# Minibinder substitutions against NADPH-dependent FMN reductase

Target, NADPH-dependent FMN reductase: MKISVVVGNPQAGSRTGRIAQRLAEGLAPGAEIEVIELSQHLDGLFSWKSEALDALTAGVAGADLAIFASPTYKAYFTGLLKAFLDRYQMDGLSGVTALAVMTGGDRAHSLAPSLTLVPLLIELGAMVPLRGQFFVVGKETDVDSLVDDRLPALRDQFAKLGQVCGGIG

Starting minibinder: MTKEEYALRMAAAYILQEGLQNNFSPENIKELLRLAVRFFKENPDDDAEDFVESKEFQELFRKFKEEAAQ

The predicted pose of the binder on its target:
Amino acid sequence: MKISVVVGNPQAGSRTGRIAQRLAEGLAPGAEIEVIELSQHLDGLFSWKSEALDALTAGVAGADLAIFASPTYKAYFTGLLKAFLDRYQMDGLSGVTALAVMTGGDRAHSLAPSLTLVPLLIELGAMVPLRGQFFVVGKETDVDSLVDDRLPALRDQFAKLGQVCGGIG
Amino acid sequence: MTKEEYALRMAAAYILQEGLQNNFSPENIKELLRLAVRFFKENPDDDAEDFVESKEFQELFRKFKEEAAQ
């Protein structure tokens, strides 16, 4: 099983990225996890042609699960994440199961992943079987505990998804 | 992608998200998915909102939600 974690934070090593990576580790222990920090690929992201970005987008399109994670900027995911996702053609994420993850300082935008990121992922052909996930991250928040508290419910939902899909045909 | 195919994808995402969130049984989720497939074959110009607001969907969804609460 291969998991891609795509982090749209403008700085690498963010708490948003930590949340997304820990979600991947907890949802599929022992899976091959590739973490992509989009902030480390700015030149390629804004170039018409980039072999590096072609490899990254193809790698994500070949994943079993892709977690797309972003802080909330103006009620939306970041422009970095949008620039990455704009590189796909229609149905470019066909065959990928996607999880939308956003973080914010309070609950005001708790619906943002479902209202903004999820529809984009469906447009690109991904299966998005879970509601968009929103995490409130304050200065004193222990993000590992925040993820660990959420993981039991998410694991149950993924296990049931497997039963709905008939053992993933 | 056809209009019917897109509407089905949106409805399927809604069914999965709501069914999993509300702890529906896998069999009940499958039944809602089958209803969506039939709905859009019979109503190829309708969208996902037309489906989720339909009497058939609402009645079955409410039944399954009550079952999951027991």

All structures and outcomes here were predicted by computation, and none was checked by experiment.

1. The first round applied p.Arg9Asp + p.Asn23Glu to the starting binder, the initial reference. Arg9 had formed a salt bridge with target Asp91, and Asn23 a hydrogen bond with target Lys160. The variant's predicted engagement with the target faded sharply, and no reliable pose emerged. Setting one acid opposite another at position 9 may have contributed.

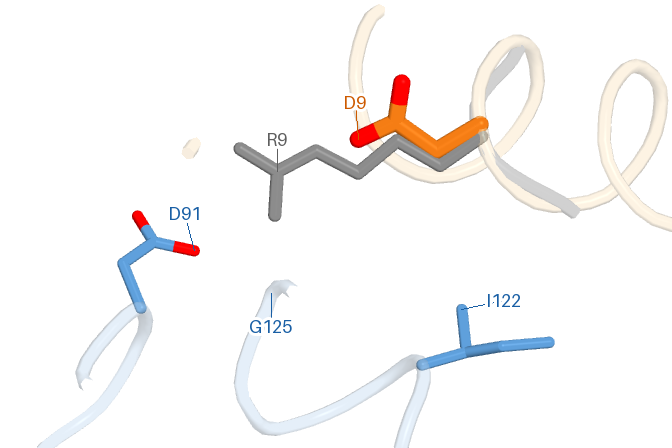
Binder p.Arg9Asp overlaid on the reference pose, with the old side chain gray, the new one orange, and target Asp91, Ile122 and Gly125 blue. These views use one predicted model apiece and draw its polar contacts as dashes; a bond that most other predictions lack is treated as absent in the text.

2. In p.Glu18Lys + p.Leu20Ile + p.Ile29Leu, the binder gave up Glu18, salt-bridged to target Arg131; Leu20, nestled among target Pro129, Gln157, Lys160 and Leu161; and Ile29, against target Val164. Predicted binding went down steeply. The binder could not be placed with confidence, though repulsion between Lys18 and target Arg131 was a plausible cause.

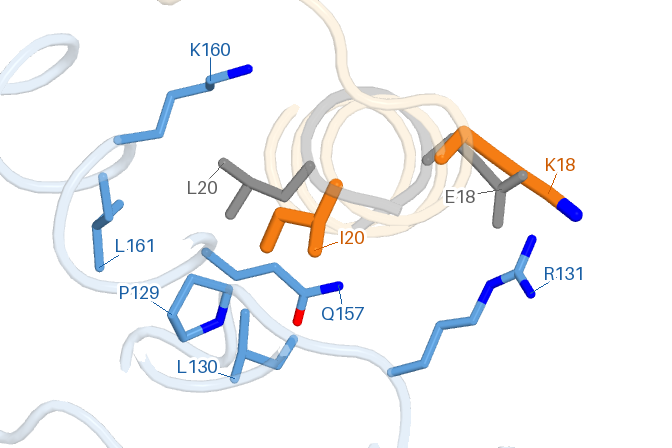
Binder p.Glu18Lys + p.Leu20Ile overlaid on the reference pose, near target Pro129, Arg131 and Leu161.

3. Next came p.Gln17Arg + p.Phe24Leu + p.Pro26Thr. Gln17 had hydrogen-bonded to the target backbone at Val128 and Pro129, the Phe24 backbone had bonded to target Lys160, and Pro26 had touched target Lys160 and Gln163. In the model, the variant appeared far worse at binding. Its position was uncertain; arginine may have been a poor fit so near target Arg131.

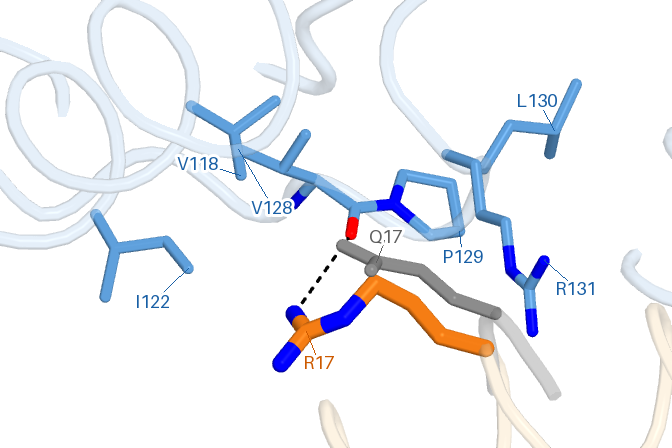
Binder p.Gln17Arg with target Val128, Pro129, Leu130 and Arg131.

4. This round tested p.Leu16Ala + p.Ser25Thr + p.Leu33Met. Leu16 had rested on target Met127 and Pro129, while Ser25 and Leu33 only grazed target Lys160 and Val164, respectively. The reference remained by far the better predicted binder. No dependable pose resulted, perhaps because alanine removed much of the hydrophobic surface at position 16.

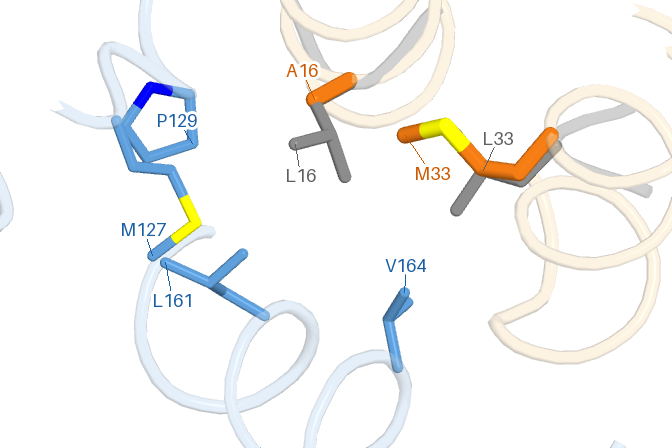
Binder p.Leu16Ala + p.Leu33Met with target Met127, Pro129, Leu161 and Val164.

5. The set p.Met1Tyr + p.Ala13Lys + p.Leu20Lys replaced residues touching, in turn, target Met90, Ile122 and the patch around Pro129 and Leu161. Modelled engagement weakened greatly, leaving no credible bound arrangement. The two lysines probably brought charge to places better suited to nonpolar side chains.

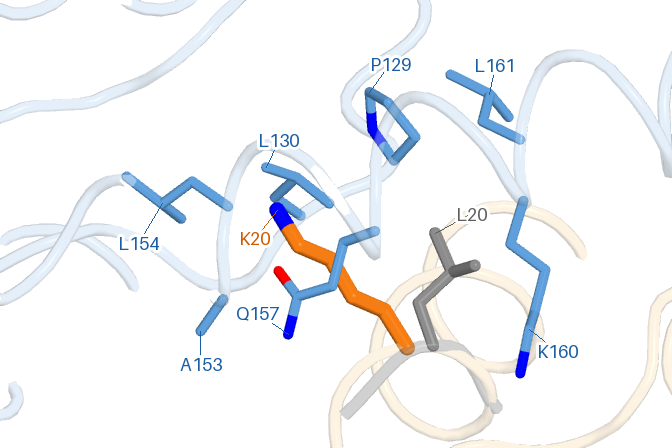
Binder p.Leu20Lys overlaid on the reference pose, near target Pro129, Gln157, Lys160 and Leu161.

6. Before p.Gln21Asn + p.Asn23Phe + p.Leu33Phe, Gln21 lay against target Arg131, Asn23 bonded to target Lys160, and Leu33 brushed target Val164. Computed binding dropped heavily. The pose was unresolved, but a phenylalanine side chain could not have supplied the hydrogen bond of Asn23, which may have mattered.

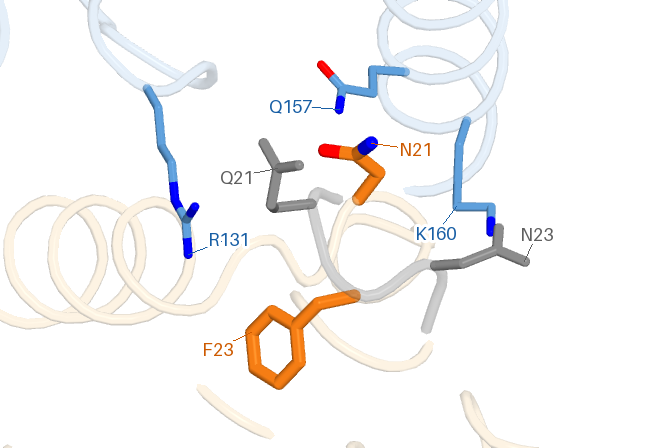
Binder p.Gln21Asn + p.Asn23Phe overlaid on the reference pose, near target Arg131, Gln157 and Lys160.

7. The pair p.Met10His + p.Lys30Arg altered the first and second helices. Met10 had touched target Ile122, and Lys30 had lain on target Val164 while hydrogen-bonding to the backbone of target Gln163. In the model, the variant appeared better at binding, and it became the reference. Both new residues kept those contacts, and Arg30 also reached target Gly167 and Ile168. Arginine's longer reach may have helped, although neither substitution was tested alone.

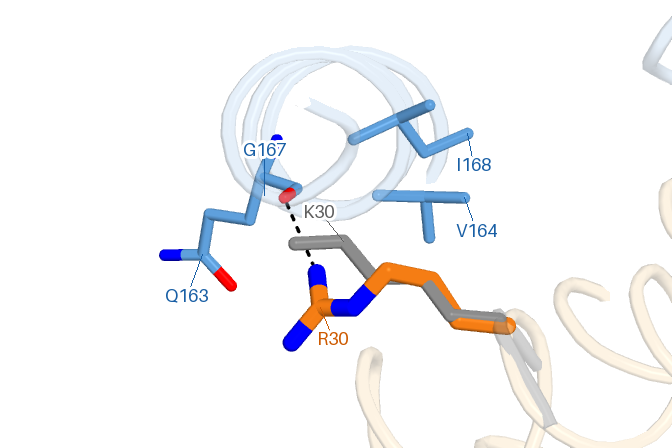
Binder p.Lys30Arg with target Gln163, Val164, Gly167 and Ile168.

8. The new reference received p.Met1Lys + p.Gln21Tyr + p.Ile29Trp. Met1 had skimmed target Met90 and Asp91, Gln21 had touched target Arg131, and Ile29 had met target Val164. The reference was predicted to bind much better than the variant, which had no trustworthy pose. Tryptophan was possibly too bulky for the space between the second helix and the target.

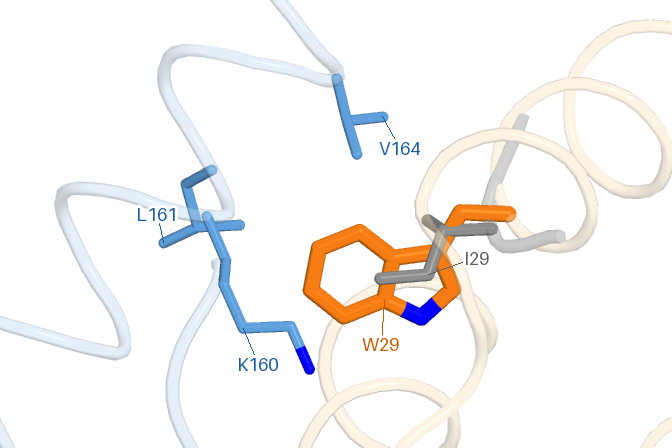
Binder p.Ile29Trp with target Lys160, Leu161 and Val164.

9. With p.Leu16Met + p.Glu18Gln, the changes fell on a leucine touching target Met127, Pro129 and Leu161 and on the salt-bridge partner of target Arg131. Predicted engagement faded sharply. Met16 touched target Pro129 and Val164, and Gln18 held no lasting contact. Binder Gln17 and Leu20 also lost their packing against target Pro129 and Leu161, respectively. The missing charge pair and looser fit probably both counted.

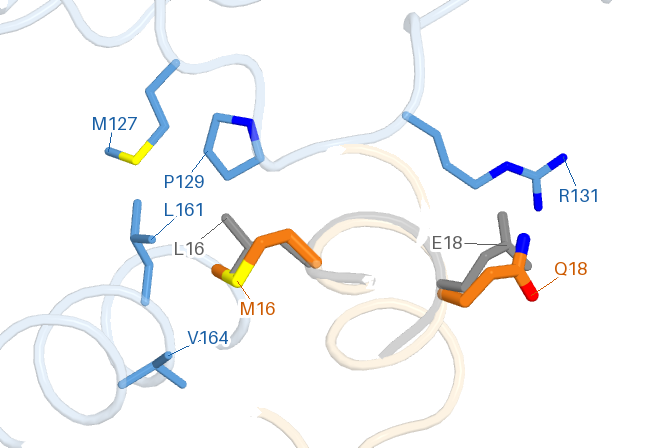
Binder p.Leu16Met + p.Glu18Gln with target Met127, Pro129, Arg131, Leu161 and Val164.

10. The substitutions p.Glu18Asp + p.Gln21Arg changed two neighbours of target Arg131, the first salt-bridged to it and the second resting against it. Expected binding went down a long way. Asp18 kept the bridge and Met1 settled onto target Met90, but Arg21 put a positive charge against target Arg131. That repulsion was a likely cause, though the shorter acid may also have had a cost.

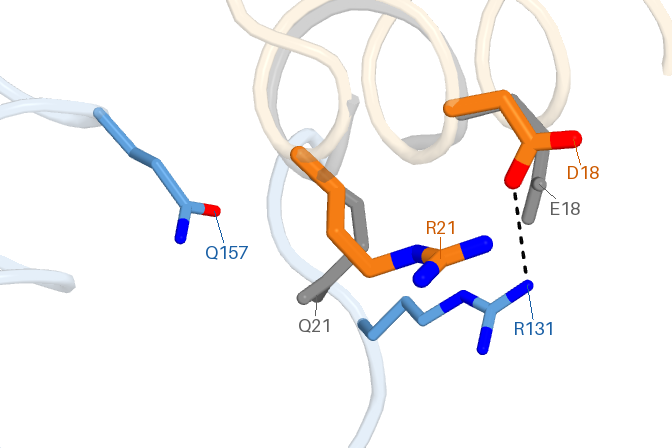
Binder p.Glu18Asp + p.Gln21Arg with target Arg131 and Gln157.

11. In p.Ala12Gln + p.Pro26Val + p.Phe40Val, only Pro26 had been in steady contact with the target, at Lys160, Gln163 and Val164. The modelled variant appeared better at binding and became the reference. Val26 touched the same three residues, while Gln12 and Val40 made no consistent contact. The contacts therefore did not explain the gain or assign it to one substitution.

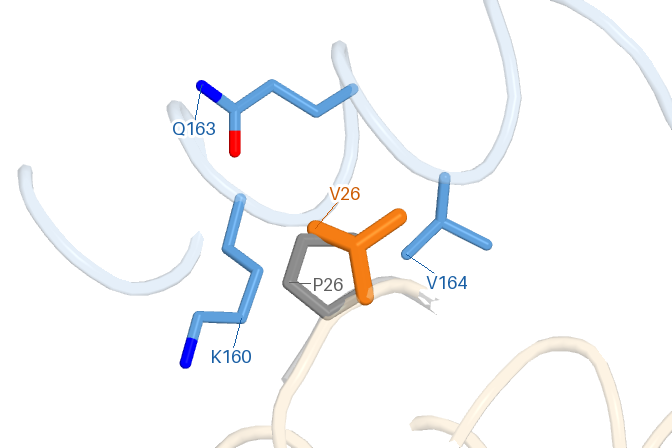
Binder p.Pro26Val with target Lys160, Gln163 and Val164.

12. This round tried p.Tyr6Leu + p.Gln21Ala. Tyr6 had grazed target Glu123, and Gln21 had leaned on target Arg131. The reference was roughly matched as a predicted binder and was retained. Leu6 and Ala21 made the same contacts, suggesting that neither original side chain was essential.

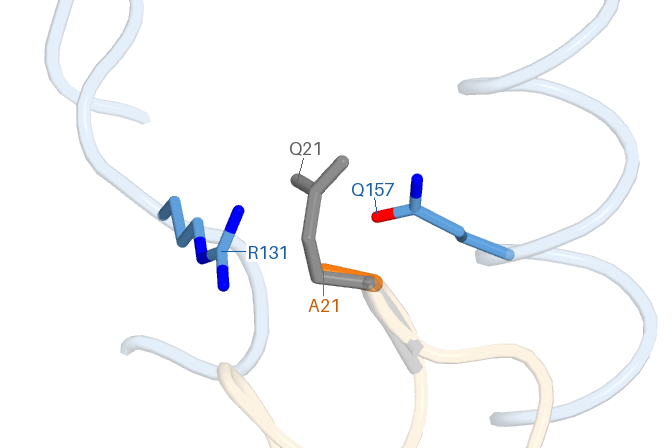
Binder p.Gln21Ala with target Arg131 and Gln157.

13. The pair p.Leu20Asn + p.Val26Phe replaced the leucine among target Pro129, Gln157, Lys160 and Leu161 and the valine against target Lys160, Gln163 and Val164. Computed engagement fell steeply, and no clear binding mode was found. A polar amide may have suited the leucine's site poorly, or the aromatic ring may have crowded the target helix.

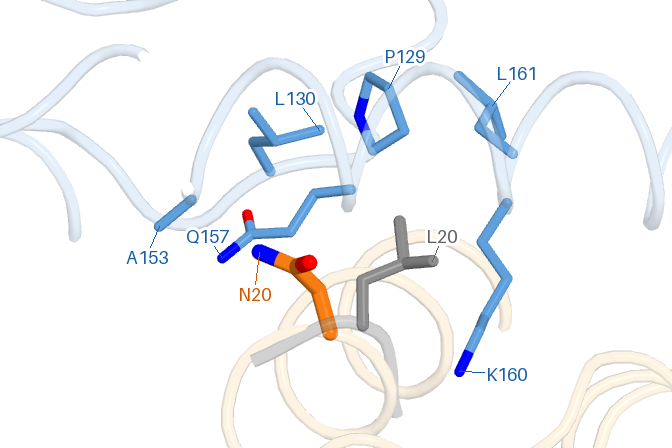
Binder p.Leu20Asn overlaid on the reference pose, near target Pro129, Gln157, Lys160 and Leu161.

14. Next was p.Leu16Val + p.Gln21Glu. Leu16 had spanned target Met127, Pro129 and Leu161, and Gln21 had touched target Arg131. Predicted binding went down. Glu21 gained a salt bridge with target Arg131, but Val16 reached only target Pro129, and binder Leu20 traded target Leu161 for Leu130. The lost hydrophobic packing apparently outweighed any benefit from the new charge pair.

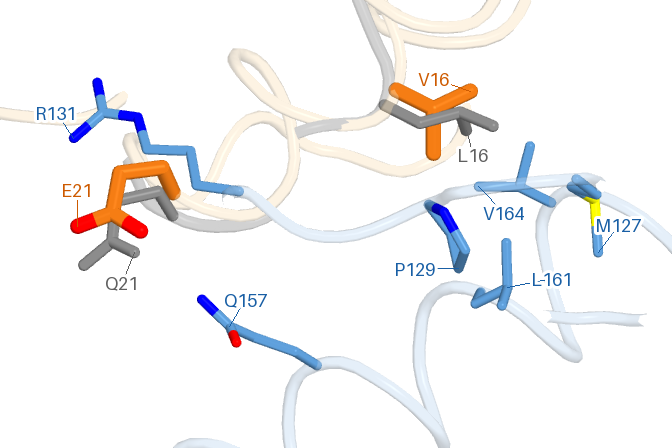
Binder p.Leu16Val + p.Gln21Glu with target Met127, Pro129, Arg131 and Leu161.

15. Before p.Met1Lys + p.Leu20Thr, Met1 lightly touched target Met90 and Glu123, and Leu20 sat among target Pro129, Gln157, Lys160 and Leu161. In the model, the variant appeared worse at binding. Lys1 found no stable partner. Thr20 hydrogen-bonded to target Gln157 and still touched Leu161, but lost Pro129 and Lys160, and binder Ile29 took over from Val26 against target Lys160. Threonine was probably too short to fill the leucine's place.

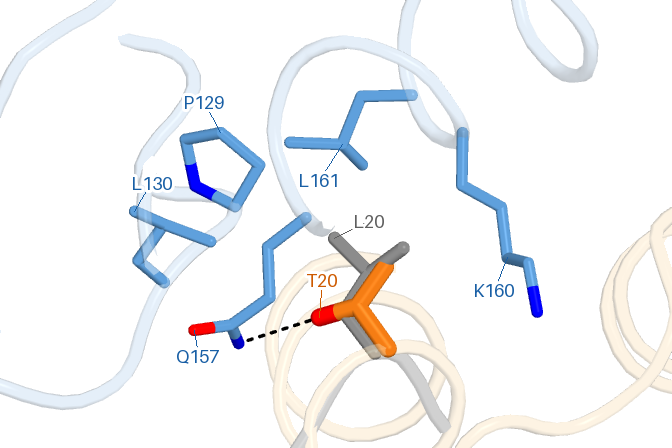
Binder p.Leu20Thr with target Pro129, Gln157, Lys160 and Leu161.

16. The substitutions p.Leu16Ala + p.Val26Pro shortened the side chain on target Met127, Pro129 and Leu161 and restored the starting residue beside target Lys160, Gln163 and Val164. The reference stayed much the better binder in the prediction. Pro26 kept the valine's partners, but Ala16 touched only target Pro129. Binder Ala13 lost target Ile122, while binder His10 picked up target Pro119. The smaller residue at 16 may have let the first helix shift, and the proline may have added to the loss.

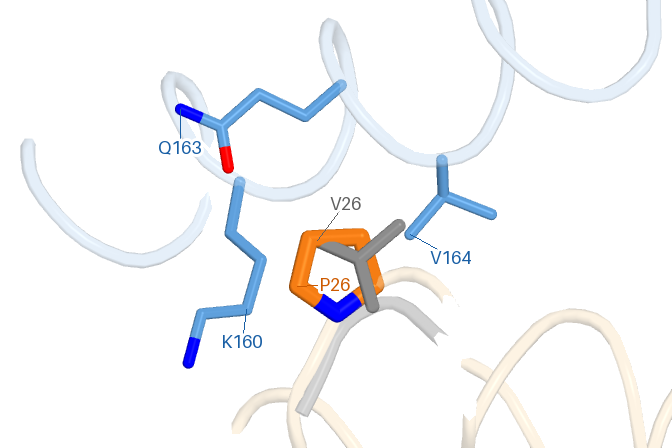
Binder p.Val26Pro with target Lys160, Gln163 and Val164.

17. This round combined p.Tyr6Leu + p.Gln21Ala + p.Glu59Asp. Tyr6 had brushed target Glu123, Gln21 had met target Arg131, and Glu59, in the fourth helix, had no regular target partner. Predicted engagement remained about steady, and the reference was kept. The contacts were unchanged, again suggesting some tolerance at these positions.

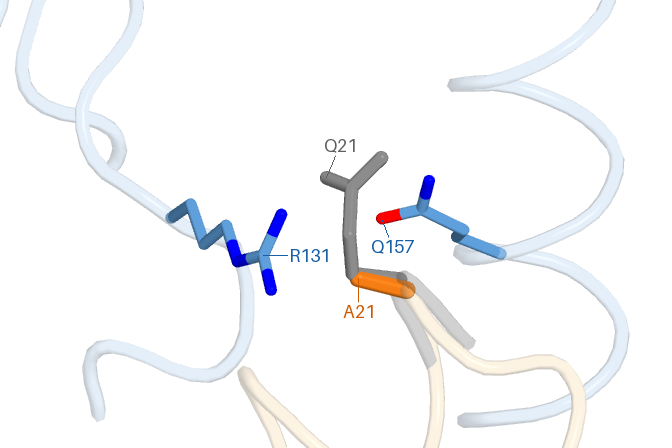
Binder p.Gln21Ala beside target Arg131 and Gln157.

18. In p.Tyr6Leu + p.Gln17Leu + p.Glu18Tyr, the outgoing residues were Tyr6, grazing target Glu123; Gln17, bonded to and lying along the target loop from Val128 to Arg131; and Glu18, paired with target Arg131. Modelled binding dropped sharply, with no reliable pose. Since Leu6 had been tolerated earlier, removing the amide at 17 and the charge at 18 was the likelier cause.

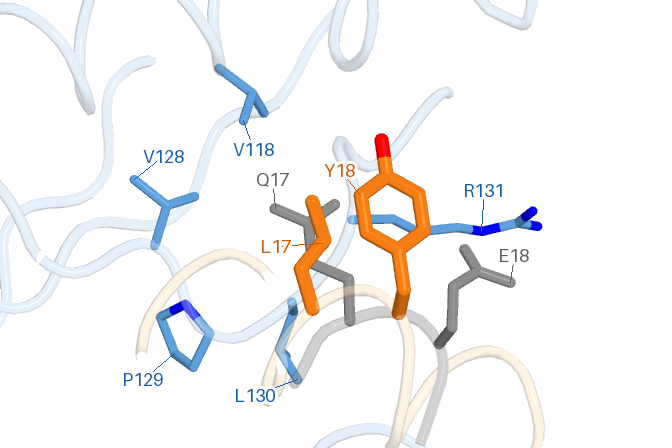
Binder p.Gln17Leu + p.Glu18Tyr with target Val128, Pro129, Leu130 and Arg131.

19. The set p.Leu16Val + p.Gln17Glu + p.Glu18Tyr changed three consecutive residues that had met the target loop from Met127 to Arg131 through packing, hydrogen bonds and a salt bridge. In the model, the variant appeared far worse at binding, and its placement was uncertain. Unlike glutamine, a charged glutamate side chain cannot donate a hydrogen bond to a backbone carbonyl, which may have compounded the loss of bulk at 16 and charge at 18.

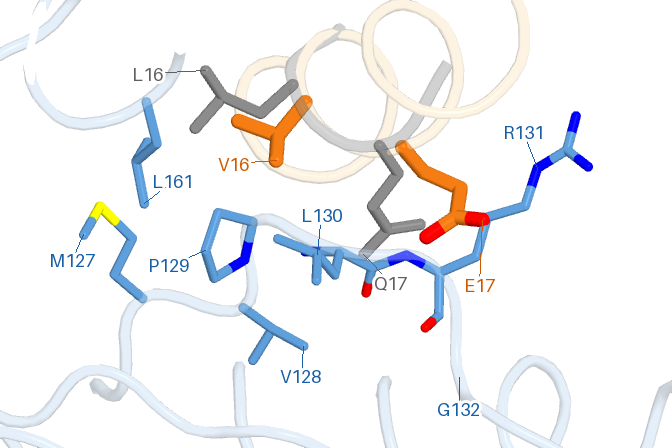
Binder p.Leu16Val + p.Gln17Glu overlaid on the reference pose, near target Met127, Val128, Pro129 and Arg131.

## Best design

The best design came from round 11 and carried p.Met10His + p.Ala12Gln + p.Pro26Val + p.Lys30Arg + p.Phe40Val. It was predicted to bind far better than the start, with a confidently modelled interface.

Final sequence: MTKEEYALRHAQAYILQEGLQNNFSVENIRELLRLAVRFVKENPDDDAEDFVESKEFQELFRKFKEEAAQ

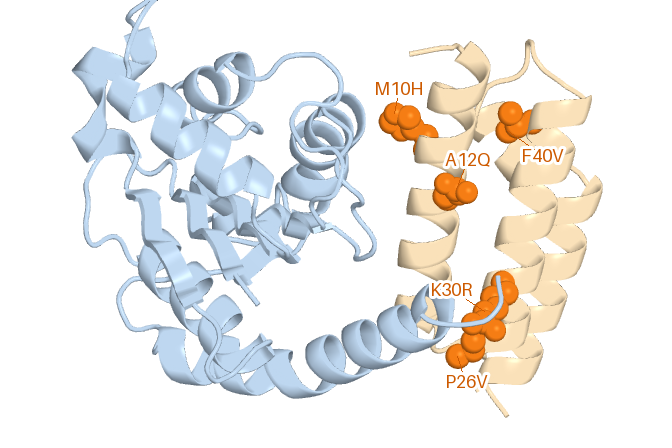
The whole final complex, with the target pale blue, the binder pale orange and the side chains that differ from the start as orange spheres.

## What the predictions favored

The predictions favored leucines at binder positions 16 and 20, bridging the target's loop at Pro129 and its helix at Leu161. Beside them, they favored Gln17 for hydrogen bonds to the loop backbone and Glu18 for a salt bridge with target Arg131. Earlier in the first helix, Arg9 paired with target Asp91, and His10 and the small Ala13 covered target Ile122.

Along the target helix, the preferred binder offered hydrogen bonds from Asn23 and the Phe24 backbone to target Lys160, and branched nonpolar side chains, Val26 and Ile29, against target Val164. Its long, basic Arg30 bonded to the backbone of target Gln163 and Val164. Positions 6 and 21 looked more forgiving, accepting leucine and alanine.

Because substitutions always came in groups, each preference remained an inference. On that basis, the predictions argued against shortening or reshaping either central leucine, putting polar residues at 20, replacing Gln17, or removing the acid at 18. They also disfavored large aromatic rings at 26 and 29, lysine at 13, and like charges facing target Asp91 or Arg131.